Q: A tryptophan, large and aromatic, sits in a helix of this target, a bacterial shikimate kinase. The binder is a nanobody, and here are the sequences.

Target: MAELIFLIGYRAVGKTTIGRQLAAQLGYDFVDSDIMICENKGQTVAEIVAAEGWAGFRAAEAAVLASLVQRRRCVVATGGGAILHQALWKELKQTGVVVWLRAEQDVICSRIMGDEATAGQRPSLTGGGICSEVVTVLAEREPLYQKLADLTVDSGCMTPQQAMMQIVDFVSQDG

Starting nanobody: DVQLQASGGGSVQAGGSLRLSCVASQNLINFESVGWYRQVPGSQRERVALILAEIIMYAGSVEGRFTISRDNAKNSIYLQMNNLKPEDSAVYYCRARGFGLYWGQGTQVTVSS

Predicted complex (target, then binder):
């Protein structure tokens, strides 16, 4: 049975919700890497980027992910751009199972527009700007998610509990 | 607001080279990604080259011929285009993404056979 499970995927696909349920079901710890970054820095993502740029955020993200290599009995929800650390994932894949939570772009757009906290972080147009951005970023990142994944779960077509149980079945059958 | 000013387009014969430049109104470290797209009339914009954190991505049709680079001191993004082909003819747009998505005005590249 896998001792370390990474959830990858774009924002709003349910990584935190499904990850918490998965960790509870397995009796594992749960870590959200973005929360850990922000707690380590004492800042929000926006504040980190304002002070240190995206390069600073990526460096903090790499440090958090690297710190998780030795974790056991842990489910990690990663940020949507965590897969960009190509060299680091060579090591992480040796220690953990990688699960890609995906959803169709229209589902992601709808969830982001319903989340006022996410929408309030952007100097953007109304919903059209959000959806154009989702399409563009997904096209850039989906090949990277697909390359890393040991399991792909379509979280947009099912409940968080159903998605969680697919992951449980996958990791239990291998172990 | 973010402004991107692309330049360096023009006409060239097949096999020739052009270098596109894009100057941003903000420090490039404020962007998660920077890149170049192109568009032929009647088609959607297609990605040509992208710097996304430590990853550089190219369209298959331009790999080995085009090189994207950035100069943070000059807030500039470049596309060196070598061994140009008639199918490279398009309007080229620079793009930056931070919290929002920003496009430059296009610069025309025309490659004659």
């Amino acid at each position: 049975m896998a001792e370390l499970i990474f959830l990858i995927g774009y924002r709003a696909v349910g990584k935190t919700t499904i990850g918490r349920q998965l960790a509870a079901q397995l009796g594992y710890d749960f870590v959200d890497s973005d929360i850990m970054i922000c707690e380590n820095k004492g800042q929000t993502v926006a504040e980190i980027v304002a002070a240190e740029g995206w390069a600073g955020f990526r460096a903090a993200e790499a440090a958090v992910l690297a710190s998780l290599v030795q974790r056991r009995r842990c489910v990690v929800a990663t940020g949507g751009g965590a897969i960009l650390h190509q060299a680091l994932w060579k090591e992480l894949k040796q220690t953990g199972v990688v699960v890609w939570l995906r959803a169709e772009q229209d589902v992601i757009c709808s969830r982001i527009m319903g989340d006022e906290a996410t929408a309030g972080q952007r100097p953007s147009l109304t919903g059209g700007g959000i959806c154009s951005e989702v399409v563009t970023v997904l096209a850039e990142r989906e090949p990277l998610y697909q390359k890393l994944a040991d399991l792909t779960v379509d979280s947009g077509c099912m409940t968080p509990q159903q998605a969680m149980m697919q992951i449980v079945d996958f990791v239990s059958q291998d172990g | 607001d973010v402004q991107l000013q692309a330049s360096g387009g023009g006409s060239v014969q097949a096999g020739g080279s052009l270098r596109l430049s894009c100057v941003a109104s903000q420090n490039l470290i404020n962007f998660e990604s920077v890149g170049w797209y192109r568009q032929v009339p009647g088609s959607q914009r297609e990605r040509v080259a992208l710097i996304l954190a430590e990853i550089i991505m190219y369209a298959g049709s331009v790999e080995g011929r085009f090189t994207i680079s950035r100069d943070n001191a000059k807030n500039s993004i470049y596309l060196q285009m070598n061994n140009l082909k008639p199918e490279d003819s398009a309007v080229y747009y620079c793009r930056a993404r931070g919290f929002g998505l920003y496009w430059g005005q296009g610069t025309q590249v025309t490659v004659s056979s």

What are the designs judged on?

A: Every structure and binding outcome here is computed, not measured. Numbering runs sequentially along each chain, with no antibody scheme. The starting design, our first lead, has no reliably predicted placement on the target.

Q: Does F99->L, in the binder's CDR3, make it stickier?

A: No, it is predicted to be less sticky. An aromatic ring gives way to a smaller branched chain, but neither version docks convincingly, so contacts cannot explain the drop.

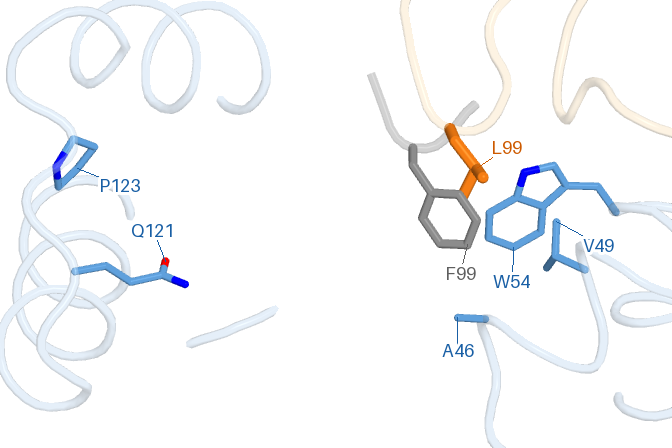
Binder F99->L near target A46, V49 and W54, with the old side chain gray, the new one orange and target residues blue. Here and below, any dashes link polar atoms that lie close in one sampled model; a bond that most other predictions lack is treated as absent in the text.

Q: How would F31->L, in CDR1, change engagement with the target?

A: It weakens predicted engagement. Another ring is lost, again with no dependable pose to show why it matters.

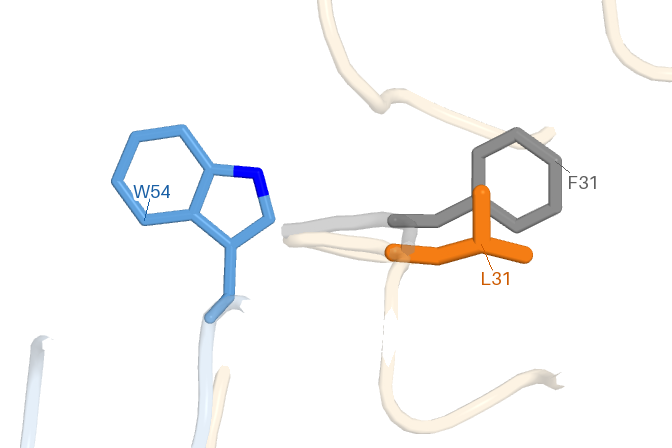
Binder F31->L near target W54.

Q: Suppose someone swapped in E54->H, in the binder's CDR2. Would that be an upgrade?

A: No, a predicted downgrade. The replacement removes a negative charge, but the binder's placement stays uncertain.

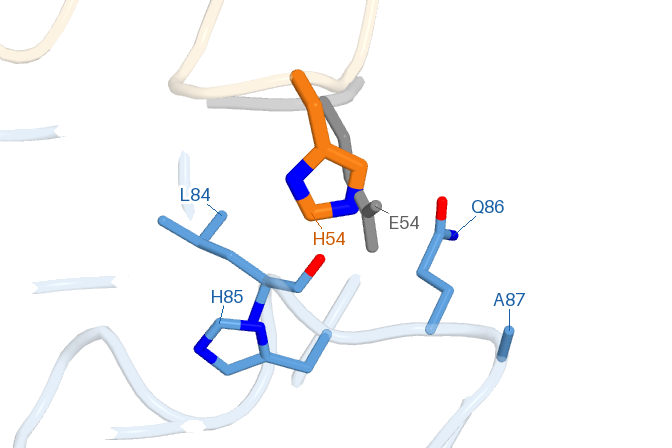
Binder E54->H near target L84, H85 and Q86.

Q: Does L50->I, also in CDR2, hurt binding?

A: No, predicted binding is essentially unchanged. The isoleucine, similar in size and greasiness to leucine, is modelled against target E140, but that brings no clear gain.

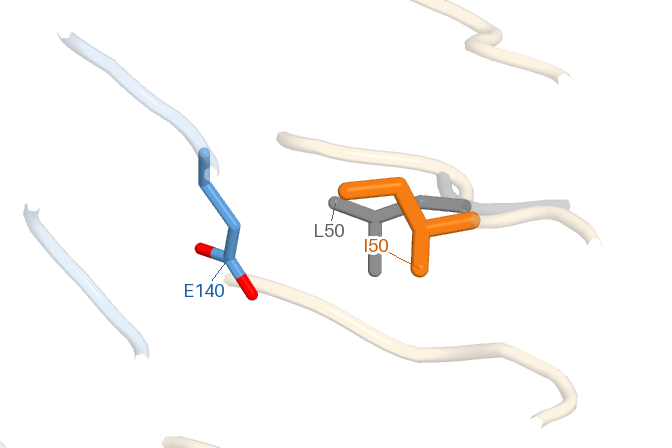
Binder L50->I near target E140.

Q: Say what R95->K + L101->H, both in CDR3, does to the interaction.

A: Nothing notable; the predicted interaction holds. K95 keeps the positive charge and grazes target T136, while the more polar H101 rests against target T126 and T136. Neither is kept.

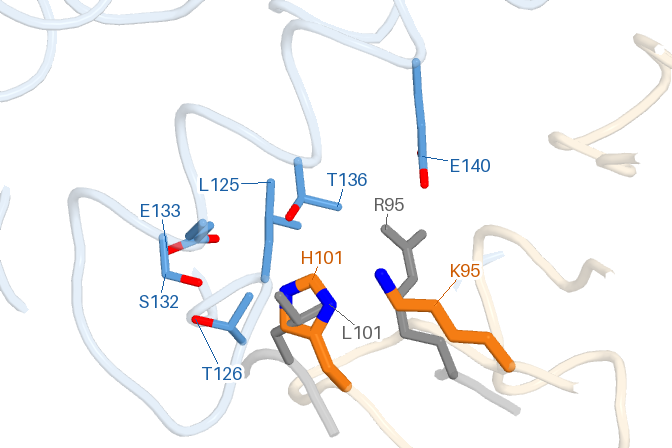
Binder R95->K + L101->H near target T126, T136 and E140.

Q: Does E32->M + L50->R, in CDR1 and CDR2, make the binder stickier?

A: No, less sticky in the prediction. An acid is removed and a positive charge added, and with no trustworthy pose, neither can be singled out.

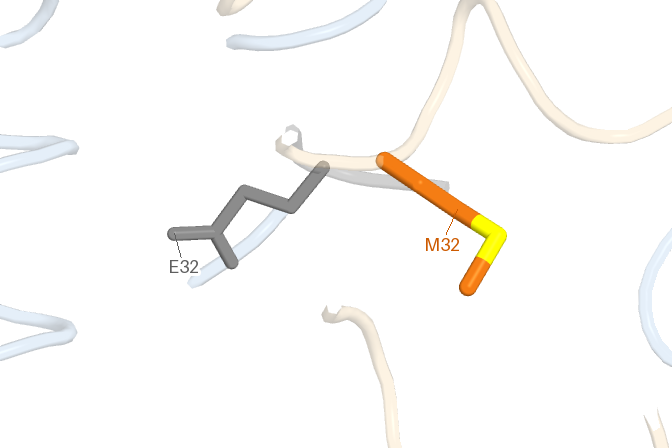
Binder E32->M, with the old binder overlaid on the new pose and no target residue near enough to draw.

Q: How would L101->I alone change engagement?

A: It leaves predicted engagement about the same. I101 leans on target T136, as the histidine did, again without a clear benefit.

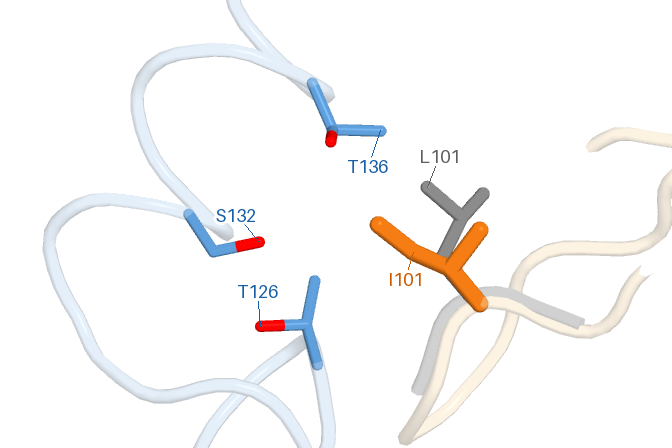
Binder L101->I near target T126, S132 and T136, with the old binder overlaid on the new pose.

Q: Would L50->V + G100->D be an upgrade?

A: No, a computed downgrade. CDR2 gets a smaller side chain and CDR3 trades a flexible glycine for an acid, but no reliable contacts show which matters. The starting design remains the current lead.

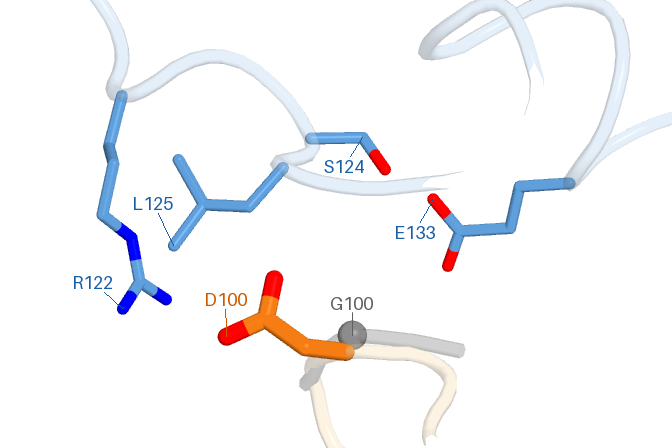
Binder G100->D near target R122, S124 and E133.

Q: Does I29->R + N30->I, in CDR1, hurt binding?

A: No, it helps predicted binding greatly, and a defined pose emerges. R29 hydrogen-bonds to the backbone of target A50 and A51, lies against G53, and makes a backbone-to-backbone hydrogen bond with W54. The backbone of I30 also bonds to target W54.

Arginine plausibly suits this spot because a helix end exposes carbonyl oxygens to its hydrogen-bond donors. The replacements arrive together, though, so they share the credit. Both enter the current lead.

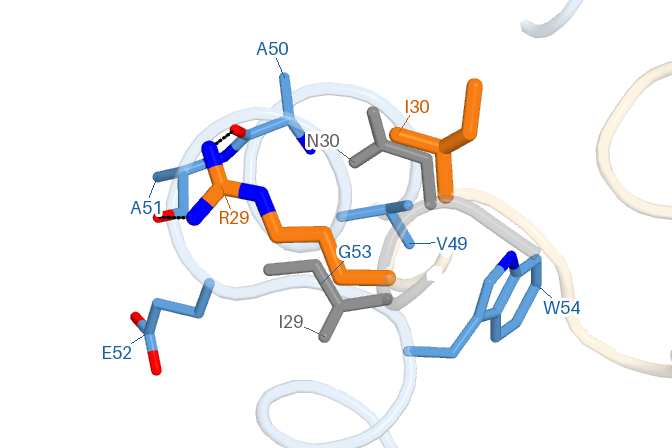
Binder I29->R + N30->I near target A50, A51, G53 and W54.

Q: Say what G98->Y, in CDR3, does to the interaction.

A: It loosens the predicted interaction. The glycine only brushes target W54 and E133, whereas the tyrosine packs against V49 and bonds through its backbone to W54.

Elsewhere, binder R97 switches its salt bridge from target E140 to E133, binder Y37 replaces S33 in bonding to E140, and R29 loses its bond to target A51. These shifts may cost more than the ring gains, and the replacement is dropped.

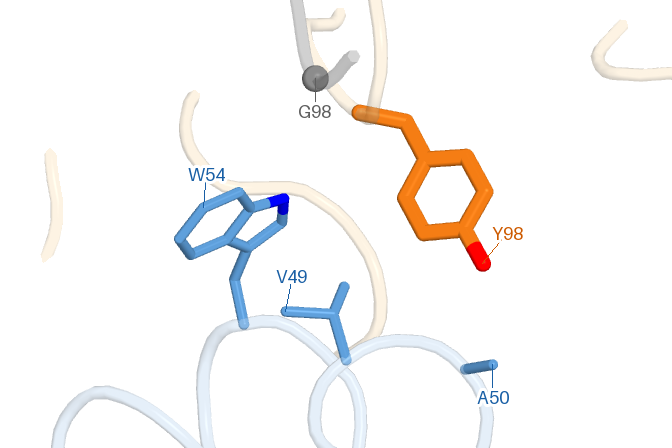
Binder G98->Y near target V49, A50 and W54.

Q: Does I55->D + R97->K, in CDR2 and CDR3, make the binder stickier?

A: No, it is modelled as less sticky. I55 nestles against target L84, Q86 and L144, while D55 offers only a hydrogen bond to Q86. K97 still touches target V137 but pairs with E133 instead of E140. Putting a charge beside two leucines is a plausible cost, though this trial does not isolate it.

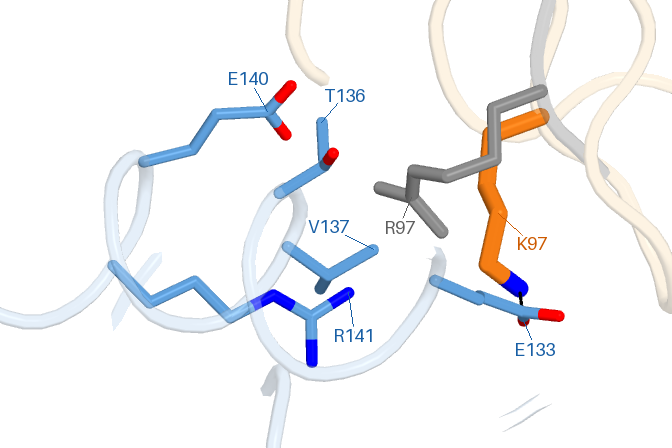
Binder R97->K near target E133, V137, E140 and R141.

Q: How would R97->E change engagement?

A: It strengthens predicted engagement and joins the current lead. R97 forms a salt bridge with target E140 but sits close to the positive R141. E97 removes that repulsion and keeps touching V137, although it now lies near the negative E133.

Binder Y37 and R95 settle against target T136, and Y37 bonds to E140, while binder S33 and E54 lose hydrogen bonds. Much of this rearrangement also appears in the previous trial, so relief near R141 is only a tentative explanation.

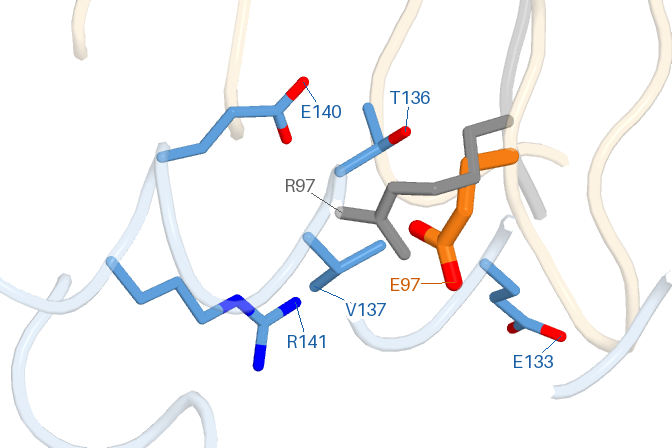
Binder R97->E near target E133, V137, E140 and R141.

Q: Suppose someone swapped in G98->Y on this lead. Would that be an upgrade?

A: Yes, a predicted upgrade, and it is kept. The glycine skims target W54, and the tyrosine has no persistent target contact at all. However, binder E97 leaves target E133 and V137 and forms a salt bridge with R141, despite nearing E140. Binder L52 also packs against R141, while R95 loses contact with T136.

The tyrosine may act by reshaping the loop, which would explain why it helps beside E97 and hurts beside R97.

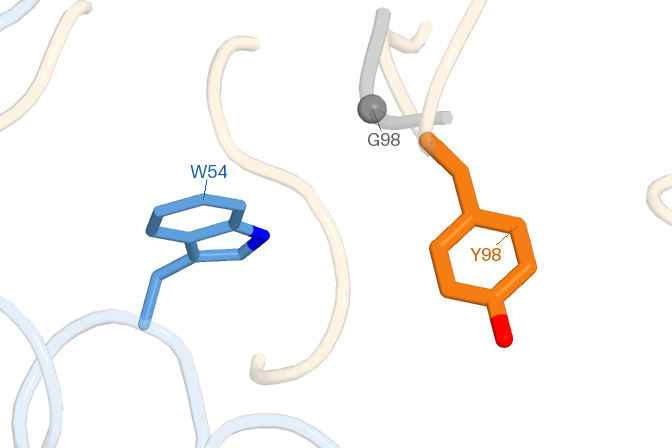
Binder G98->Y near target W54.

Q: Does E32->D + F99->I, in CDR1 and CDR3, hurt binding?

A: Yes, it hurts predicted binding. The shorter D32 keeps the packing on target W54 and the salt bridges to R58 and R141. F99 covers target V45, A46 and W54, but I99 makes no lasting contact. Binder R29 also slips from target A50, A51 and G53 toward A55.

Losing the ring is the likelier cause, consistent with the earlier F99->L result, though the pair is not separated.

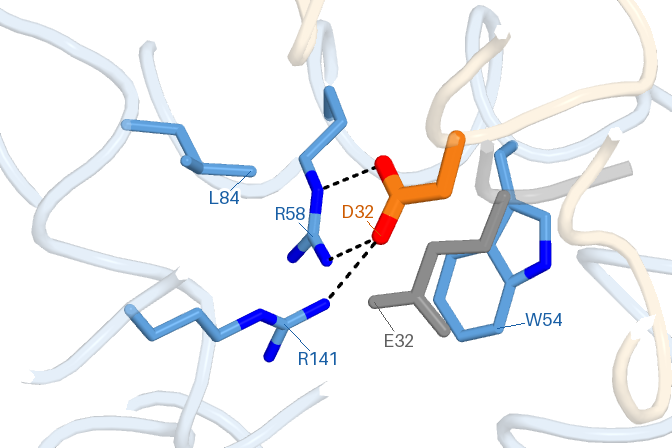
Binder E32->D near target W54, R58 and R141.

Q: Say what Y102->F, in CDR3, does to the interaction.

A: Nothing notable; the computed interaction holds. Without the hydroxyl, both the hydrogen bond and the packing with target R122 disappear, while binder R29 gains a bond to the backbone of target E52. The R122 contact seems dispensable, but the current lead keeps its tyrosine.

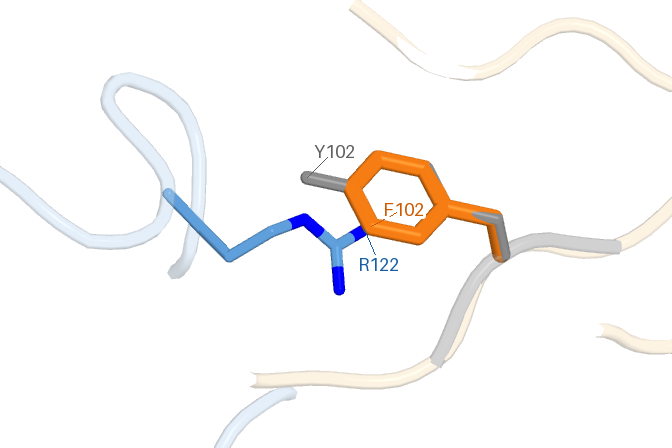
Binder Y102->F near target R122.

Q: Which design is best overall?

A: The one carrying I29->R + N30->I + R97->E + G98->Y. It is predicted to bind far better than the start, with a confidently modelled interface.

Final nanobody: DVQLQASGGGSVQAGGSLRLSCVASQNLRIFESVGWYRQVPGSQRERVALILAEIIMYAGSVEGRFTISRDNAKNSIYLQMNNLKPEDSAVYYCRAEYFGLYWGQGTQVTVSS

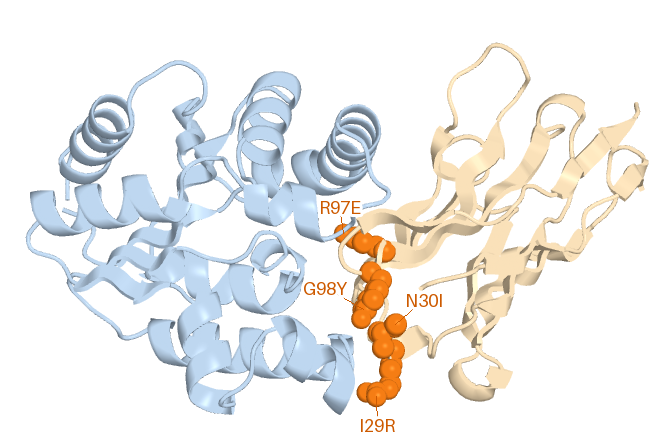
The final complex, with the target pale blue, the binder pale orange and side chains that differ from the start as orange spheres.

Q: What does this target want from a binder?

A: Around target W54, the predictions favor binder R29 and I30 together, bonding to W54 and the nearby backbone, and an aromatic F99 covering V45, A46 and W54. They favor acids at binder 32 and 97, facing target R58 and R141, with Y98 added only once E97 is present.

In the best model, binder Y37, L50 and R95 meet target E140, and L101 lies along E133, T136 and V137. Nonpolar binder L52, A53, I55 and M57 cover the patch around target L84 and L144.

The predictions argue against leucine in place of binder F31 or F99, histidine at 54 and, less certainly, a charge at 55. Extra contacts alone are a poor guide, since Y98 is favored precisely where it has no steady hold on the target.